Side-chain replacements in a nanobody against an actinomycete S33 protein

The target surface covered by this nanobody was a patchwork of loops and neighbouring helices, where hydrophobic side chains lay among polar groups and exposed backbone. It belonged to a serine aminopeptidase S33 domain-containing protein from Actinomycetes. Every structure and binding effect described here was computed, not measured.

Target sequence: MTTRTDTELELTSRWGGRLAATFTPGTGDSAVLLLHGFLSDRRAGGRFDRLADEYSALGHAVLRIDLSGFGSSEGEVVDADRLLDDAHAALDHLDSRGLTRQILHGQSLGSAIALRVAPQRPHVETLVLTGALTGAGNGDTAYPFLDDEQLAAWYRDEDVRLRVDGSVDRTHVVVNRRRPKLGATGTQEELLGAVGVPVLVIHGDTGDQEEALAAITAAGEHLLPAGSRVVVIPGATHTFYESQDAVAALVSEWVSRRVPVAVPDAT

Starting nanobody: QLQLVESGGGLVQAGGSMRLSCAASGSLTNTYFGWHRQAPGKQRELVAAIGDKGTYMDDSVKGRFTISRDNTKNTVYLQMNSLKVEDTAVYYCARSVPIDWVSIYYWGQGTQVTVSS

Predicted structure:
Amino acid sequence: MTTRTDTELELTSRWGGRLAATFTPGTGDSAVLLLHGFLSDRRAGGRFDRLADEYSALGHAVLRIDLSGFGSSEGEVVDADRLLDDAHAALDHLDSRGLTRQILHGQSLGSAIALRVAPQRPHVETLVLTGALTGAGNGDTAYPFLDDEQLAAWYRDEDVRLRVDGSVDRTHVVVNRRRPKLGATGTQEELLGAVGVPVLVIHGDTGDQEEALAAITAAGEHLLPAGSRVVVIPGATHTFYESQDAVAALVSEWVSRRVPVAVPDAT
Amino acid sequence: QLQLVESGGGLVQAGGSMRLSCAASGSLTNTYFGWHRQAPGKQRELVAAIGDKGTYMDDSVKGRFTISRDNTKNTVYLQMNSLKVEDTAVYYCARSVPIDWVSIYYWGQGTQVTVSS
Repeated sequence: MTTRTDTELELTSRWGGRLAATFTPGTGDSAVLLLHGFLSDRRAGGRFDRLADEYSALGHAVLRIDLSGFGSSEGEVVDADRLLDDAHAALDHLDSRGLTRQILHGQSLGSAIALRVAPQRPHVETLVLTGALTGAGNGDTAYPFLDDEQLAAWYRDEDVRLRVDGSVDRTHVVVNRRRPKLGATGTQEELLGAVGVPVLVIHGDTGDQEEALAAITAAGEHLLPAGSRVVVIPGATHTFYESQDAVAALVSEWVSRRVPVAVPDAT
Repeated sequence: QLQLVESGGGLVQAGGSMRLSCAASGSLTNTYFGWHRQAPGKQRELVAAIGDKGTYMDDSVKGRFTISRDNTKNTVYLQMNSLKVEDTAVYYCARSVPIDWVSIYYWGQGTQVTVSS
């Protein structure tokens, strides 16, 4: 049973769009920004509610946003530059609250954003990445669930509408092959070498997608900043929906060491 | 541990046919396969692609080439008909695992297709 007190608010991204956000106050000067994955939102099907409970119990404030083009946020077409703008605006908001000991927590797409934003953010002290995208990307390829017409549209550089089931105010997410993608240039060495703070990387071992991502992380583990860790949860899949308690335990152990919250004076 | 093994290349006369195969070491589902080619002095280009529900064929080969797959053999095929000298290239099978907005590519070693006039 959670006793977390959430406030709904609206942020303005650096590109100018409105971001739907949920803020949970903490007890000190620290906060986590939670960044969701593709076709998801700031609740992540309840997974981010679970994480908000964990971080809040540790005393951290929690900020979670719907990225541009997802959930209740503005944006017509998904665009990597806008996703980076969103994260920067969210961290600027935390700065404005005096919450200057910051954790970036990213799932999948959110991990790719976190890795690219962290080098420019001096108040970020650690990253926590689940289903992490630690390699260079290639935005050329399509999705396996596209039909013939959608594949043709994708390769003609036209907008493709992706159905989102169960989302509150969004039935489709729009993508386009020509929009900027995270990691379209650069190498894994450049990506991981730029981070500059300890990173906890959490992978599963179940499913071709997560197995591929874990293998890429394993190949680049030596490139992670000093003090970083890679953990594989047996039985976990790319979404970690069935492994939320294991993720929460790893998060609690890691974050308590890296970003301790001040303990009130005993009297 | 993803592996891709191409086979079926070789020498063929213009107007002829050839079938390329790409055997994958794992399941074909939830992944995206492409045949790419690189002619001498040119950039590698996508020729055809196949996912779970659809296929794509580049305009330069549409009507002449067909992509298909056999999930029981974990193999993707490129049937090439009415071959032209311009089709001469190294053909690469690629598998991508598109996760979120980012894709991860695995490449085969390539197989040479030479079309003689």

Numbering runs sequentially along each chain, without an antibody scheme. At the start, the binder's CDR3 loop placed I99 against target L133 and L213, while its D100 hydrogen-bonded to target S108 and the backbone of F38 and L109. CDR2 ran alongside target P144 to D148, and Y32 in CDR1 met target L151 and Y155. Each variant was made from the best design so far, called the parent.

With G54Y engineered into CDR2, the target was predicted to find the binder a far looser partner. Glycine had made a backbone-to-backbone hydrogen bond with target L146, whereas the tyrosine variant could not be placed reliably. Glycine permits close approaches and unusual backbone angles, and a bulky ring may have prevented either. The parent was kept.

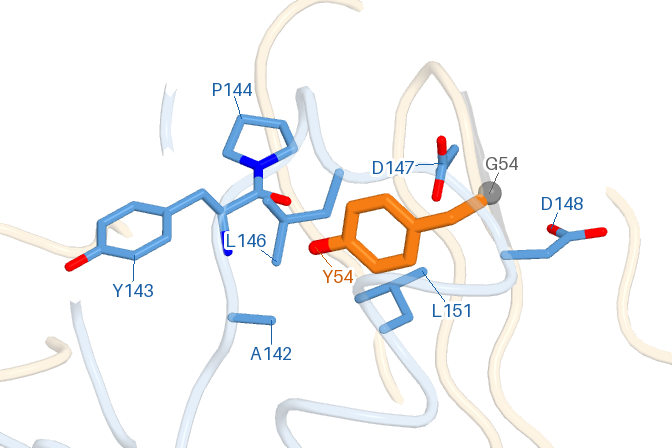
G54Y laid onto the parent's pose, with the old side chain gray, the new one orange and target residues, including P144, L146 and D148, blue. Only one of the repeated predictions is pictured each time, with dashes for its possible hydrogen bonds; some don't hold up in repeat predictions, and the text doesn't count them.

For the T31N variant, in CDR1, the modelled interface bound better. Both side chains only grazed target P144. Elsewhere, binder W101 gained contact with target A80, while CDR3 lost packing against target Y143, Q209 and H238. These contacts did not explain the improvement. T31N was carried forward.

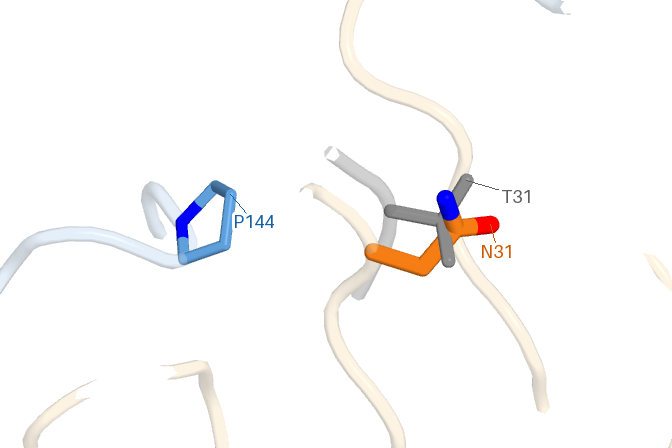
T31N beside target P144.

The Y106L variant's predicted affinity decreased. At the end of CDR3, tyrosine had brushed target A212, and leucine found no lasting contact. Binder S103 also lost its backbone hydrogen bond with target N138, although some packing was gained elsewhere. The ring may have helped to position the loop, and it was retained.

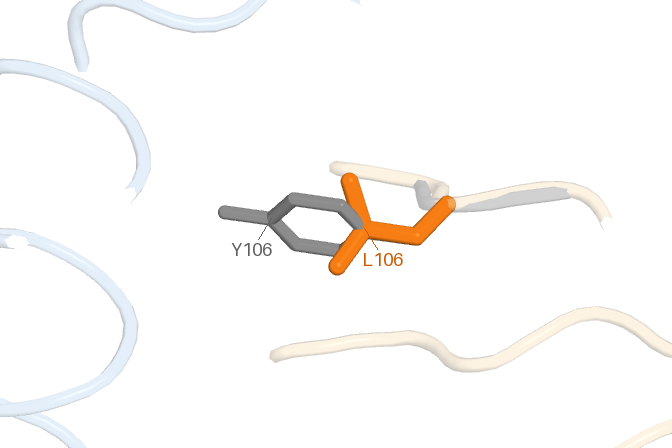
Y106L, with the parent laid onto the variant's pose and no target residue near enough to be drawn.

In the modelled complex, W101E was an affinity-enhancing replacement. The CDR3 tryptophan had lain against target F38, V78, A80, L83 and K181; of these, glutamate kept F38 and K181. Binder N31 gained a hydrogen bond to target D208, and binder V97 and V102 reached target Q209 and G183, respectively. A flexible, acidic side chain may have suited the nearby lysine and let the loop settle differently, though no salt bridge was seen. This variant became the parent.

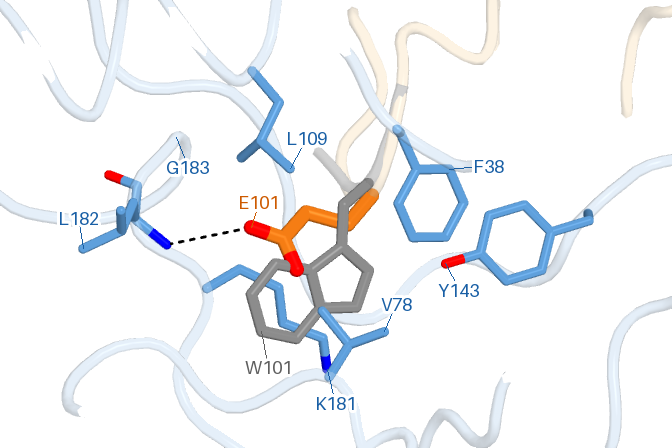
W101E among target F38, V78, K181 and L182.

I'd call E101Y a heavy loser for predicted binding. Tyrosine kept glutamate's contacts with target F38 and K181, added V78, L109 and V175, and hydrogen-bonded to the V78 backbone. However, binder V102 shifted from target G137 and N138 toward L133 and L182, and binder V97 left target D208. Together with the tryptophan result, this suggested that a large ring here gained local contacts at the expense of the loop's overall fit. E101 stayed.

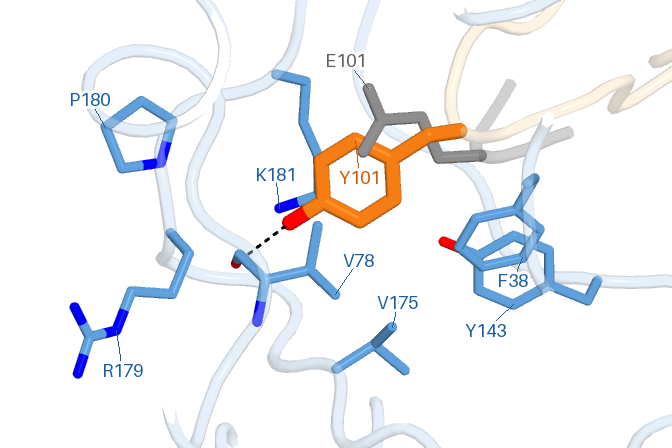
E101Y among target F38, V78, V175 and K181.

For the V102P variant, computed affinity stayed about level with the parent's. In CDR3, valine had rested against target G137, N138, K181, G183 and A184, whereas proline met T141, A142 and Y143. The hydrogen bond to target D208 passed from binder N31 to S27. The new contacts apparently offset those lost, and the replacement was not adopted.

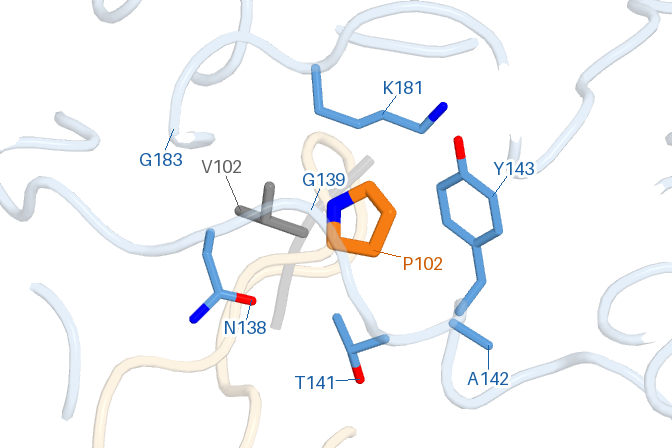
V102P near target N138, T141, Y143 and G183.

With N31R built in, the target was predicted to find the binder an essentially unchanged partner. Asparagine's hydrogen bond to target D208 became a salt bridge, while binder S96 lost its hydrogen bond to target T141 and binder I99 traded target L133 for H238. Pairing charges costs hydration and side-chain freedom, which may have cancelled the attraction. N31 remained.

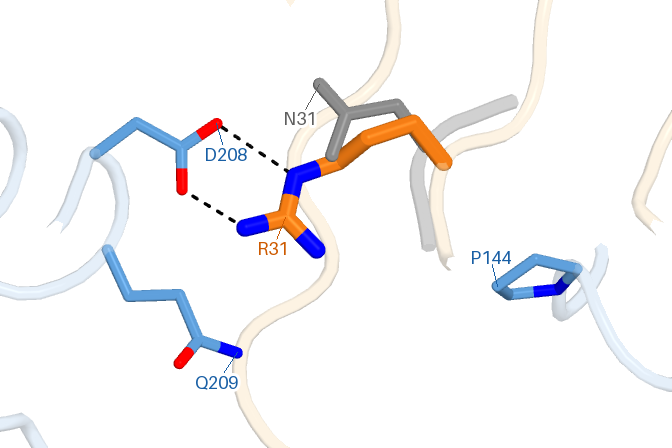
N31R near target P144, D208 and Q209.

For the A49Y variant, in CDR2, the modelled interface bound worse. Alanine had only skimmed target Y155, and tyrosine added just a light touch on T141. Hydrogen bonds from binder N31, Y32 and S96 to target D208, Y155 and T141, respectively, disappeared. The extra bulk probably disturbed its neighbours, and the parent was kept.

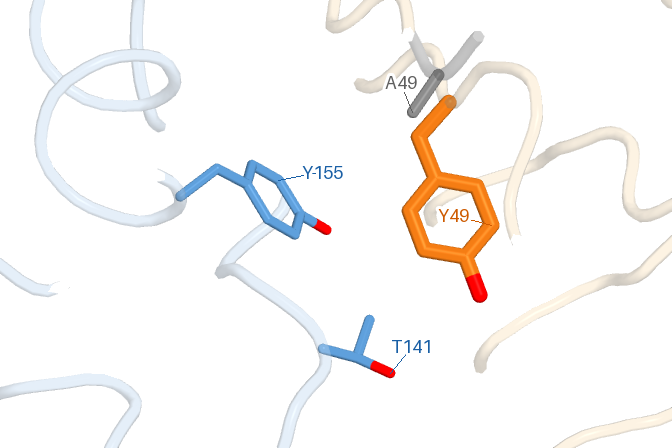
A49Y with target T141 and Y155.

The N31E variant's predicted affinity was roughly maintained. Glutamate gave up the hydrogen bond to target D208 and put a negative charge against that acidic residue, which binder L2 now also touched. Since arginine and glutamate both performed about like asparagine, charge seemed to matter little here. The parent was unchanged.

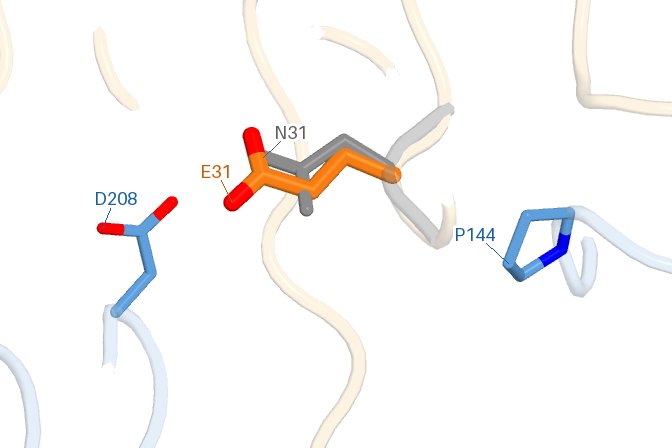
N31E with target P144 and D208.

In the computed complex, Y105T was an affinity-enhancing replacement. The CDR3 tyrosine had covered target N138 and T141 and hydrogen-bonded to T141, whereas threonine hydrogen-bonded to N138. Binder S103 took over from S96 in bonding to target T141, and binder L2 reached target D208. A short side chain bearing a hydroxyl plausibly fitted this polar loop more comfortably than a ring. Y105T was carried forward.

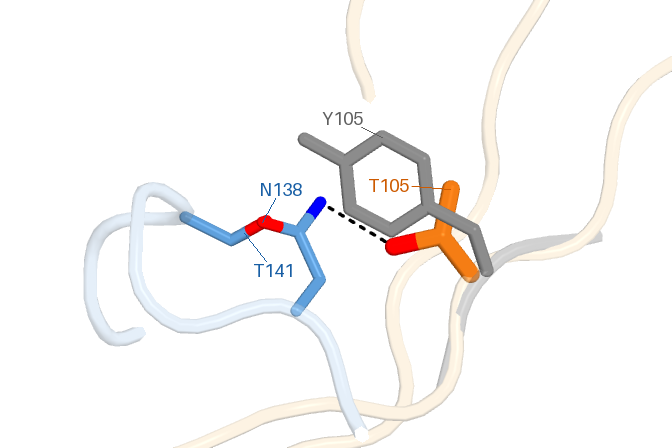
Y105T beside target N138 and T141.

I'd call V102G a loser for predicted binding. Valine had spanned the target loops carrying N138 and G183, but glycine made only glancing contact with N138. Removing the side chain probably left a gap and loosened CDR3, whereas proline had offered both packing and stiffness. V102 stayed.

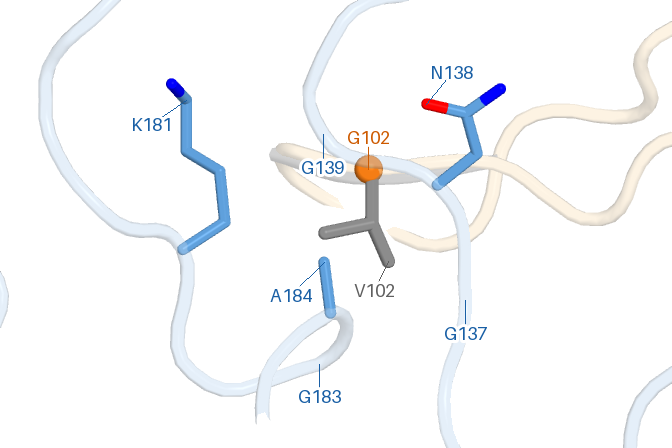
V102G among target G137, N138, K181, G183 and A184.

For the S103A variant, predicted affinity stayed about level with the parent's. Alanine lost serine's hydrogen bond to target T141 but still lay against that residue and kept the backbone hydrogen bond with target N138. The main chain thus seemed more important than the hydroxyl at this CDR3 position. The parent kept serine.

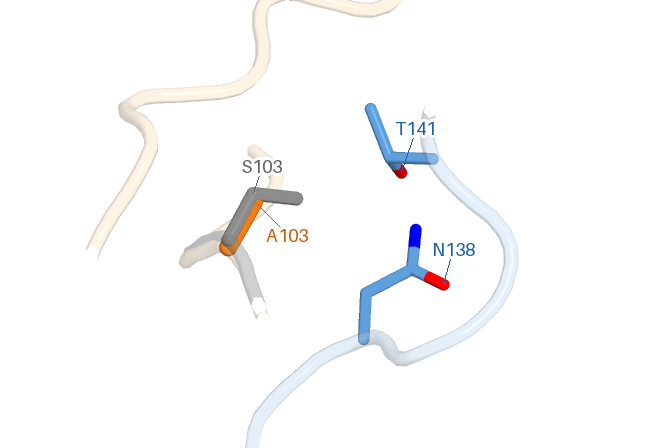
S103A beside target N138 and T141.

With P98L engineered into CDR3, the target was predicted to find the binder a much looser partner. The backbone hydrogen bond to target Q209 survived, but side-chain packing moved from target P144 to Y143. Binder V97 lost target D208, and binder V102 traded target G137 for L133. Proline restricts the backbone and may have held the loop in a shape that leucine could not support. P98 was retained.

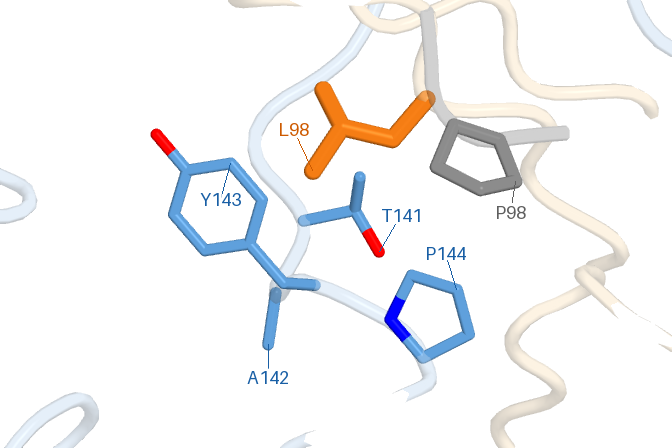
P98L near target T141, A142, Y143 and P144.

For the I104V variant, the modelled interface bound much as before. Both side chains reached from CDR3 to A212 and I216 on a target helix. Valine is one carbon smaller but similarly branched and hydrophobic, which was apparently sufficient. The replacement was not adopted.

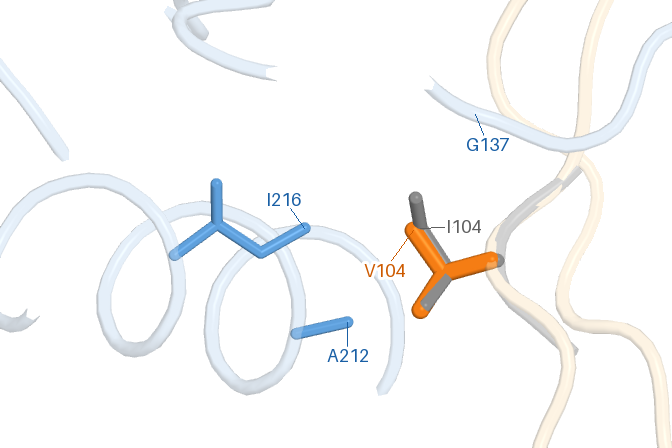
I104V with target G137, A212 and I216.

The I104F variant's predicted affinity decreased sharply. Phenylalanine kept target I216 but left A212 and met G135, G137 and L213. Binder L2, N31 and V97 all lost contact with target D208. Given that valine was tolerated, the ring was probably too large or wrongly shaped for this space and displaced the binder. I104 stayed.

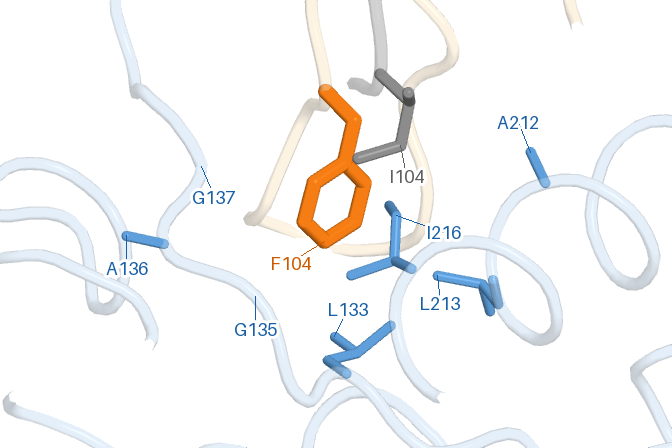
I104F among target G135, G137, A212, L213 and I216.

In the modelled complex, K53Y was an approximately affinity-neutral replacement. Lysine and tyrosine both leaned from CDR2 onto target F145. A lysine's hydrocarbon stem can cover an aromatic surface much as another ring can, so the charge was probably dispensable. The parent was kept.

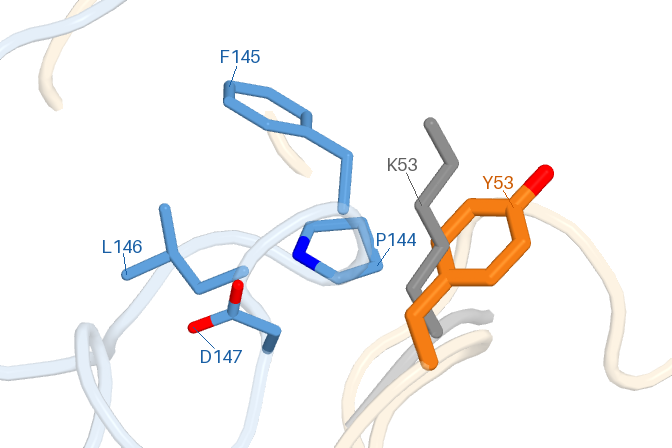
K53Y near target P144, F145 and L146.

The best design overall carried T31N, W101E and Y105T, and its predicted binding ranked far above that of the start, with a confidently modelled interface.

Final nanobody: QLQLVESGGGLVQAGGSMRLSCAASGSLTNNYFGWHRQAPGKQRELVAAIGDKGTYMDDSVKGRFTISRDNTKNTVYLQMNSLKVEDTAVYYCARSVPIDEVSITYWGQGTQVTVSS

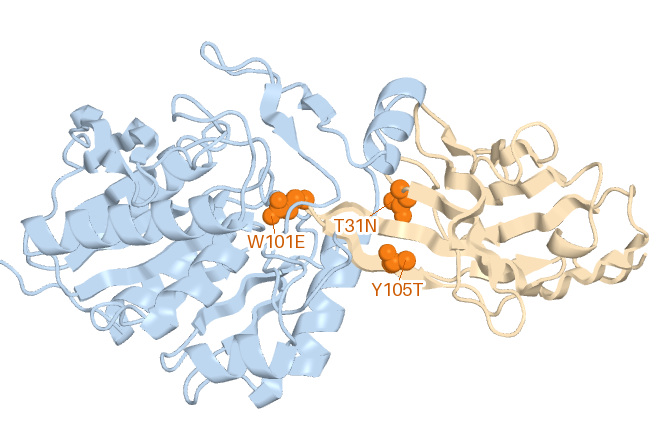
The whole final complex, with the target pale blue, the binder pale orange and the side chains changed by T31N, W101E and Y105T as orange spheres.

The predictions favored an interface carried mainly by CDR3 and supported by CDR2 backbone bonds along target P144 to D148. Binder Y32, I99 and D100 supplied aromatic, aliphatic and hydrogen-bonding contacts, though none was varied. Within CDR3, the preferences were proline at 98, glutamate over an aromatic at 101, a compact side chain such as valine or proline at 102, isoleucine or valine at 104, threonine over tyrosine at 105, and tyrosine over leucine at 106. Either serine or alanine served at 103.

Elsewhere on the binder, the predictions favored keeping A49 and G54 small. Position 53 accepted lysine or tyrosine, and position 31 preferred asparagine to threonine while tolerating either charge. They argued against stripping the side chain from 102 or exchanging proline for leucine at 98, and against large rings at 49, 54, 101 and 104, even where a ring touched more of the target.